User: The target is a PqqD family protein from an unclassified Candidatus Omnitrophota bacterium.

Target sequence: MVTSGFWNRVYRKNSNFIAREIAGEIIIVPIKREAQELSAIYNLSNEVAVRIWKLINGKRTLSEIKEKILQEFDVKEQQLKKDLREFIADLEKVGAVKKK

Starting nanobody, numbered sequentially along the chain: DVQLVESGGGLVQAGGSLGLSCAASGTIDKTNTMGWYRQAPGKQREMVATSTSGGSTNYADSAKGRFTISRDNAKNTVYLQMNSLKPEDTAVYYCNYEAKGTFDSTLSYWGQGTQVTVSS

All structures and outcomes here come from computational prediction, not laboratory measurement.

So if I introduce T106I in the binder's CDR3 loop, does predicted binding go down?

Reply: No, it holds about steady. The starting design has no reliable placement on the target, whereas I106 is modelled making a backbone-to-backbone hydrogen bond with the target's N43. That bond brings no clear gain, so the starting design remains the parent, the best so far on which each variant is built.

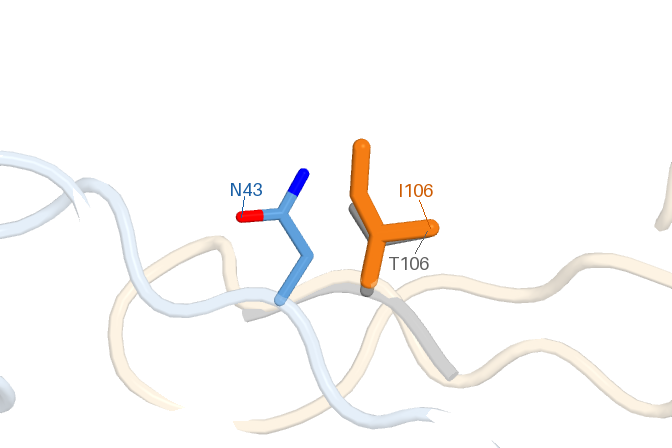
T106I beside target N43, with the old side chain gray, the new one orange and target residues blue. Each close-up shows one of several predicted models, with close polar atoms joined by dashes; the text follows the consensus of the predictions, so the two can differ.

User: Categorise T102L by predicted affinity: enhancing, reducing or neutral.

Reply: Reducing. The binder cannot be placed with confidence with either threonine or the larger, nonpolar leucine at this CDR3 position, so no contacts explain the drop. The change is discarded.

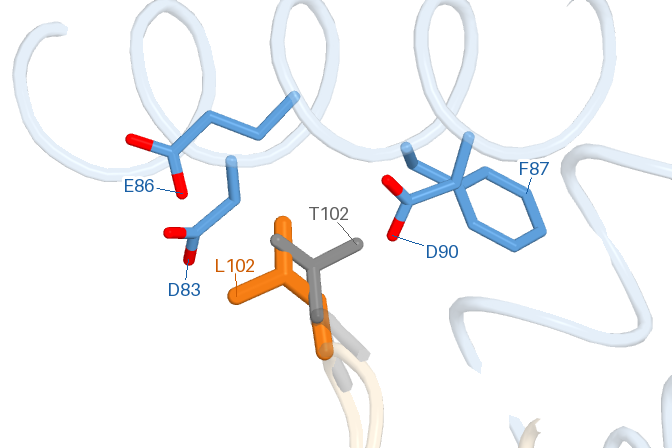
T102L with target D83, E86, F87 and D90.

User: How would T102V change the binder's modelled engagement with the target?

Reply: It leaves engagement about the same. Valine resembles threonine in shape, with a methyl replacing the hydroxyl, and it settles against E86 and F87 on a target helix. The loop now has a plausible location but no advantage, and the parent stays.

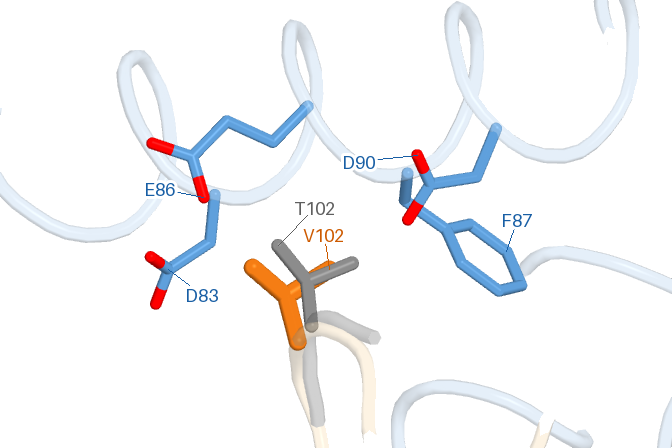
T102V with target D83, E86, F87 and D90.

User: Does G101H/L107R weaken the predicted interaction?

Reply: Yes, it weakens it. The variant adds a ring at one CDR3 position and a positive charge at another. Like the parent, it has no dependable bound arrangement, so contacts offer no explanation and neither change can be singled out. Both are dropped.

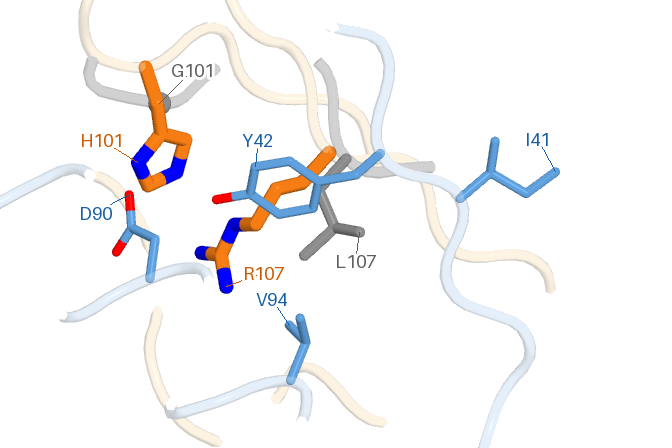
G101H/L107R with target I41, Y42, D90 and V94.

User: Is the T106V/Y109N variant predicted to bind worse than the parent?

Reply: No, it is roughly equivalent. V106 makes the same backbone hydrogen bond to target N43 that isoleucine does, while N109, further along CDR3, only grazes target S39 and A40. These contacts bring no net benefit, and neither change is kept.

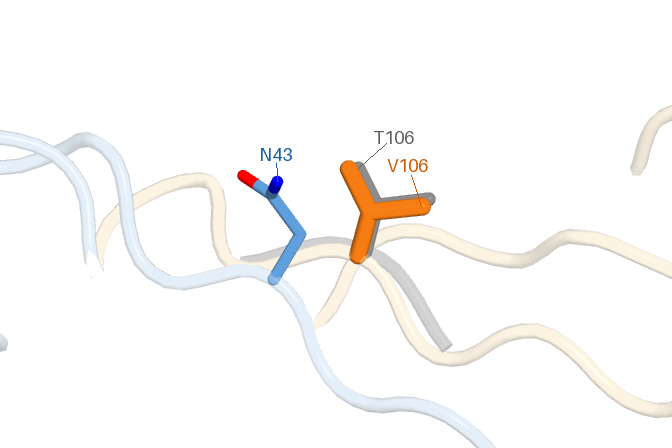
The T106V change beside target N43.

User: If I introduce G101K, does predicted binding go down?

Reply: No, it goes up sharply. Glycine has no side chain to offer, while K101 lies against the target's Y42 and D90. Lysine plausibly suits this spot because its hydrocarbon stem can rest on the aromatic ring while its positive tip approaches the acid. That may be what anchors a previously unsettled CDR3. This variant becomes the parent.

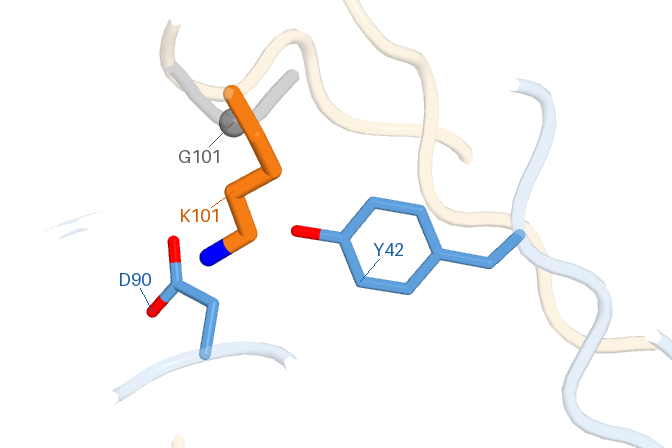
G101K with target Y42 and D90.

User: Where does L107R/S108T fall: predicted to enhance affinity, reduce it or neither?

Reply: It is predicted to reduce affinity greatly. In the parent, L107 rests on target Y42 and V94, and the backbone of S108 hydrogen-bonds to target I41. With both changed, the binder loses its defined placement. A charged arginine on that nonpolar patch is a plausible cause, though this pair cannot establish it. The parent is unchanged.

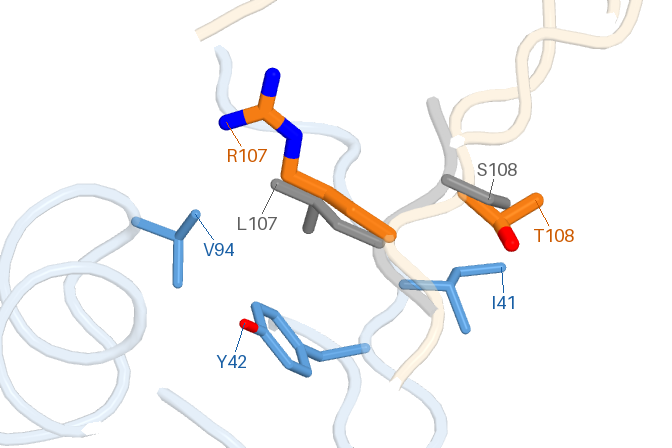
L107R/S108T with target I41, Y42 and V94.

User: What would T102V/S108T do to modelled engagement?

Reply: It strengthens engagement, and this variant is the new parent. T102 touches target E86, whereas V102 also reaches F87, whose ring suits a nonpolar neighbour. T108 keeps the backbone bond to target I41. Elsewhere, the binder's K101 gains a salt bridge with target D90, and its S105 loses contact with target L44.

The credit cannot be divided between the changes. Still, threonine is evidently tolerated at 108, which points to L107R as the likelier problem in the previous variant.

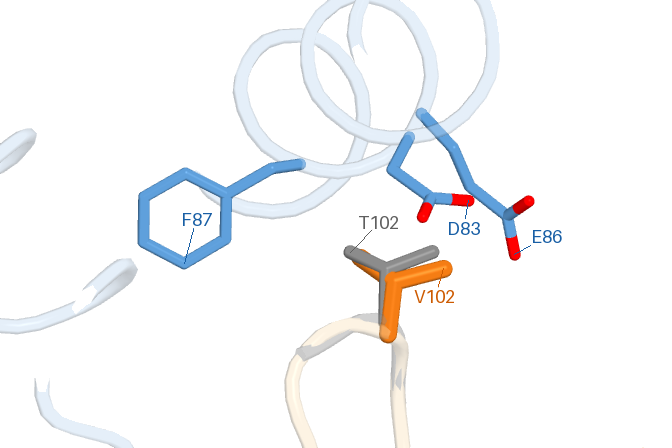
The T102V change with target D83, E86 and F87.

User: Is T106W/L107F expected to weaken the interaction?

Reply: Yes, severely. W106 keeps the backbone bond to target N43 and also leans on that residue, while F107 touches target Y42 and V94 as leucine does. The binder's W110 gains a backbone bond to target S39, but the salt bridge from K101 to target D90 disappears. The bulky rings may shift the loop, although the contacts hardly account for so large a loss. Neither is kept.

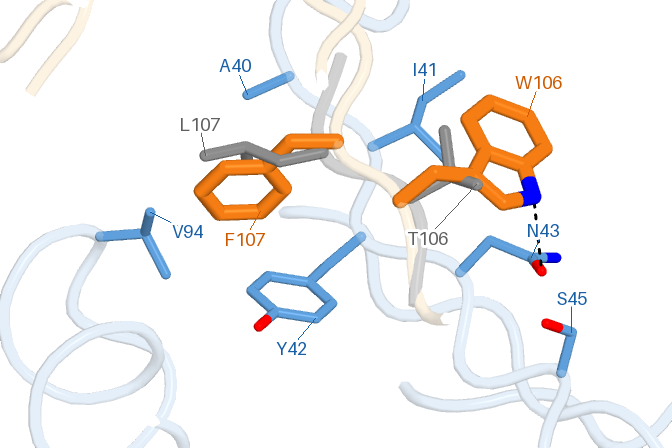
T106W/L107F with target A40, I41, Y42, N43, S45 and V94.

User: Is the K101R variant a worse binder than the parent in the predictions?

Reply: Yes, it is worse. Lysine both rests against target D90 and forms a salt bridge with it. Arginine bridges to target E86 as well as D90, and the binder's S105 gains a hydrogen bond to target Y42. The extra polar contacts do not pay off, perhaps because arginine's broad tip fits less snugly. Lysine stays.

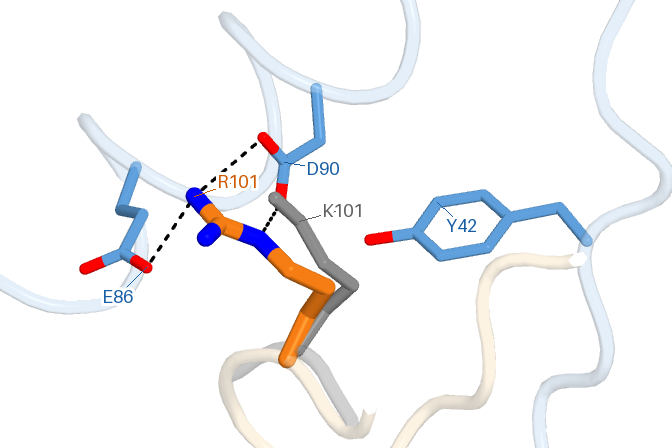
K101R with target Y42, E86 and D90.

User: So with T108R, does computed binding go down?

Reply: No, it holds steady. R108 preserves the backbone bond to target I41 and adds a hydrogen bond to target N43. Such different side chains performing alike suggests that this position works mainly through its backbone. The parent keeps threonine.

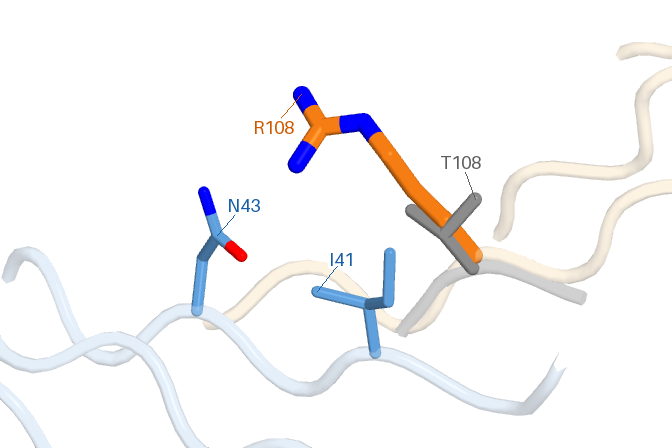
T108R with target I41 and N43.

User: Categorise the predicted effect of D104E on affinity.

Reply: Neutral. Aspartate and glutamate at this CDR3 position both make a hydrogen bond involving backbone with target S45. Lengthening the side chain by one carbon preserves the charge and finds no new partner, so D104 remains.

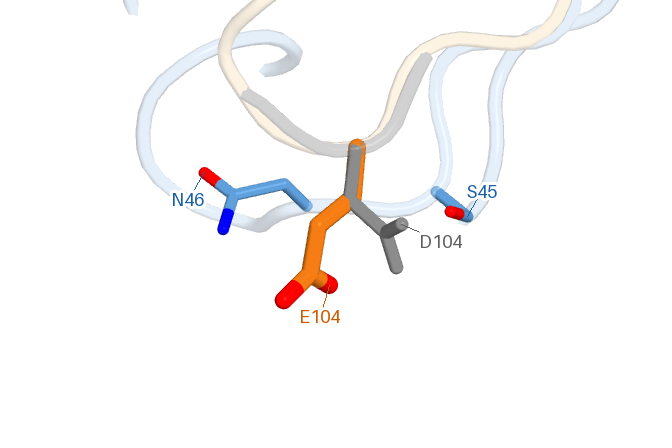
D104E with target S45 and N46.

User: How would V102L alter predicted engagement?

Reply: It weakens engagement considerably. Valine sits against target E86 and F87, while leucine touches D83 and E86 and loses the aromatic ring. Leucine also does poorly here in the starting design, so its longer shape probably fits badly against this helix. Valine is retained.

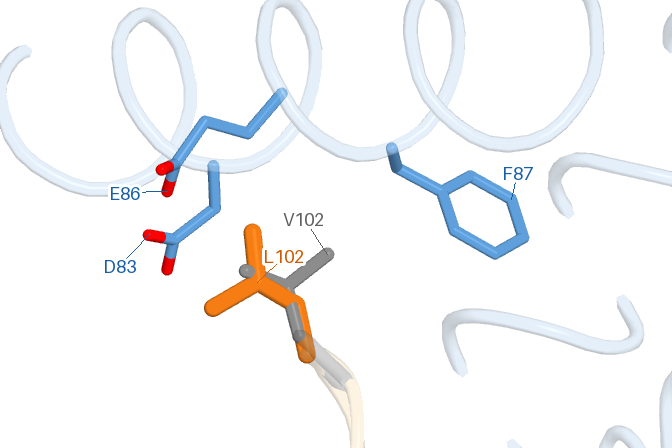
V102L with target D83, E86 and F87.

User: Does V102G weaken the modelled interaction?

Reply: Yes, it does. Glycine gives up valine's fit against target E86 and F87, only brushing F87 and D90, and K101 loses its salt bridge. New contacts from the binder's F103, S105 and Q112 to target L84, L44 and Q36, respectively, do not compensate. Position 102 seems to need a side chain, but a compact one, and valine stays.

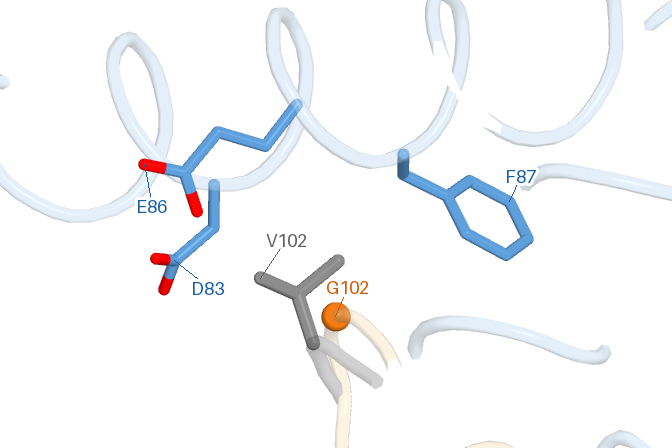
V102G with target D83, E86 and F87.

User: Is Y109D predicted to bind less well than the parent?

Reply: Yes, it is worse. Aspartate still touches target A40, as tyrosine does, but the salt bridge between K101 and target D90 is lost. A small charged group is probably a poorer neighbour for alanine than a broad ring, though that does not directly explain the lost bridge. Y109 is kept.

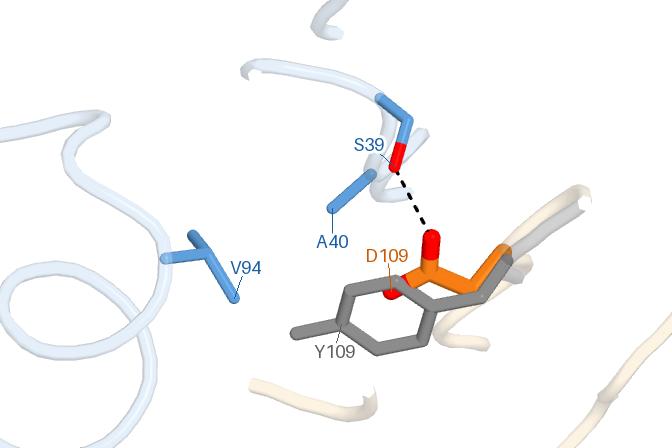
Y109D with target S39, A40 and V94.

User: If I introduce F103V, does predicted binding fall?

Reply: Yes, it drops steeply. The binder's F103 nestles among target N46, V48, A49, I52, D83 and F87, a largely nonpolar pocket between helices. With valine, the binder can no longer be positioned reliably. Valine is hydrophobic too, but probably too short to fill the space, which suggests that the ring is a main anchor. Phenylalanine stays.

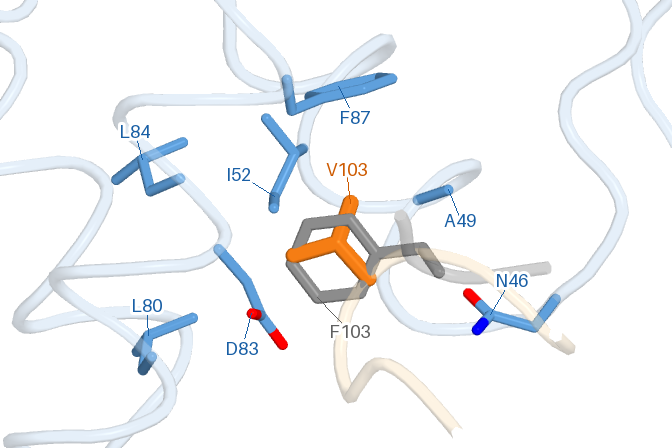
F103V with target N46, A49, I52, L80, D83, L84 and F87.

User: Is S105Y expected to be affinity-enhancing, affinity-reducing or affinity-neutral?

Reply: Strongly affinity-reducing, by prediction. The small S105 in CDR3 lies against target Y42, and with tyrosine in its place no trustworthy complex emerges. The likely reason is that there is no room for a ring where the loop runs so close to the target. The change is discarded.

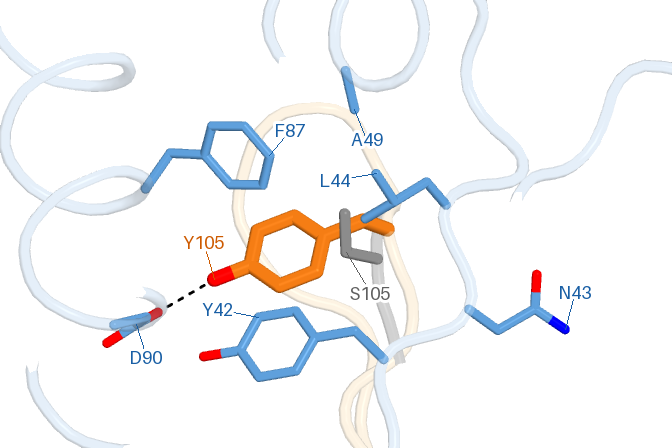
S105Y with target Y42, N43, L44, A49, F87 and D90.

User: How would T106I change modelled engagement on the current parent?

Reply: It strengthens engagement, so this variant becomes the parent. The backbone bond to target N43 persists, while the binder's V102 gains contact with target D83 and its D104 loses the bond to target S45.

These shifts do not clearly explain the gain. Isoleucine, branched near the backbone like threonine but nonpolar, may favor a slightly better loop shape. The same change is neutral in the starting design, so its benefit seems to depend on the rest of the loop being settled.

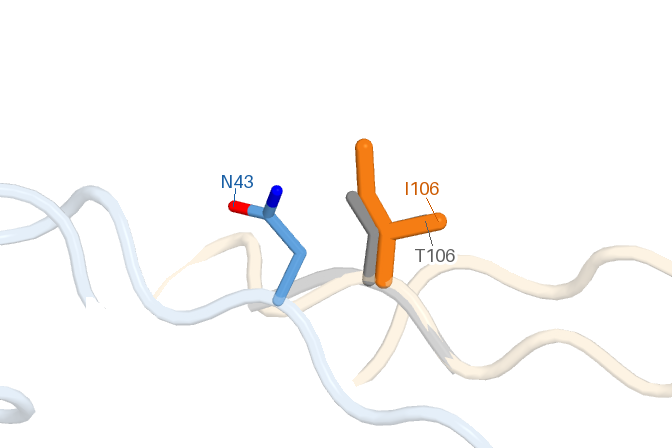
T106I beside target N43.

User: Does K101R/T108S weaken the predicted interaction?

Reply: Yes, by a wide margin. In this parent, K101 lies against target Y42 and D90. Arginine trades that fit for salt bridges with target E86 and D90, and the binder's S105 again hydrogen-bonds to Y42. S108 keeps the backbone bond to target I41. Arginine is unfavorable on its own in an earlier parent, so it probably contributes, but serine's share is unknown. Neither is kept.

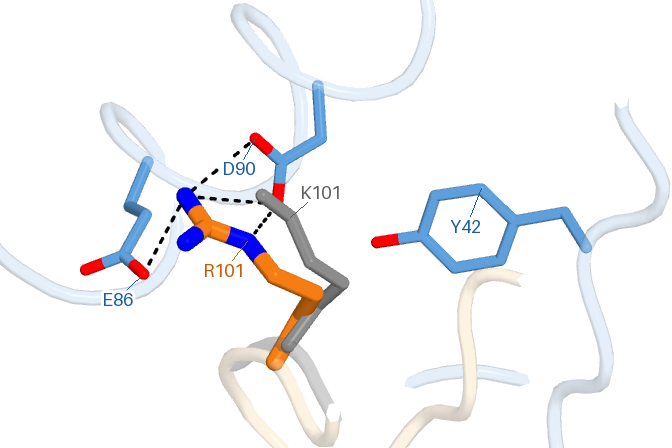
The K101R change with target Y42, E86 and D90.

User: Which design comes out best overall?

Reply: The one carrying G101K/T102V/T106I/S108T. It is predicted to bind far better than the starting design, with a confidently modelled interface.

Its sequence: DVQLVESGGGLVQAGGSLGLSCAASGTIDKTNTMGWYRQAPGKQREMVATSTSGGSTNYADSAKGRFTISRDNAKNTVYLQMNSLKPEDTAVYYCNYEAKKVFDSILTYWGQGTQVTVSS

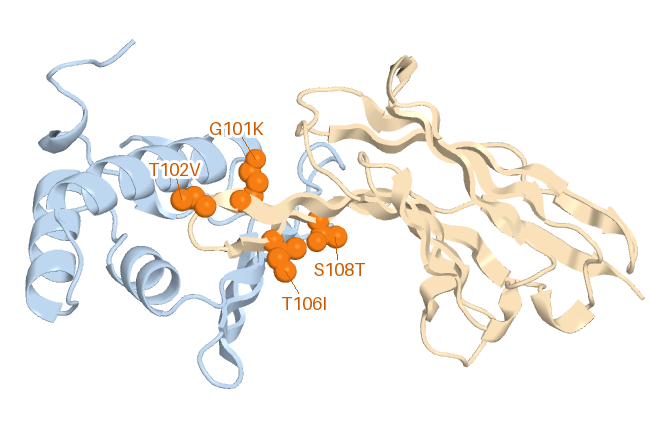
The whole final complex, with the target pale blue, the binder pale orange and side chains that differ from the start as orange spheres.

User: What does this target want from a binder?

Reply: The predictions favor a CDR3 that pairs with the target's strand while setting side chains against the neighbouring helices. The framework adds only a contact from D1 to target K93.

Against the helices, they favor a large hydrophobic ring at binder position 103, filling the pocket around target V48, A49, I52 and F87. Position 102 suits a compact valine against target D83, E86 and F87. Position 101 suits lysine lying across target Y42 and D90, even though the best design shows no salt bridge there.

Along the strand, binder positions 106 and 108 supply backbone hydrogen bonds to target N43 and I41. Isoleucine is favored at 106, while 108 accepts threonine or arginine. Around them, the predictions favor a small S105 against target Y42, a nonpolar L107 against A40 and Y42, and Y109 over S39 and A40.

They disfavor arginine at 101, leucine or glycine at 102, shrinking 103 to valine, a ring at 105 and aspartate at 109. Arginine at 107 and paired aromatics at 106 and 107 also look risky, though the evidence comes only from combined changes. Overall, side chains that fit the available space appear to matter more than extra polar bonds.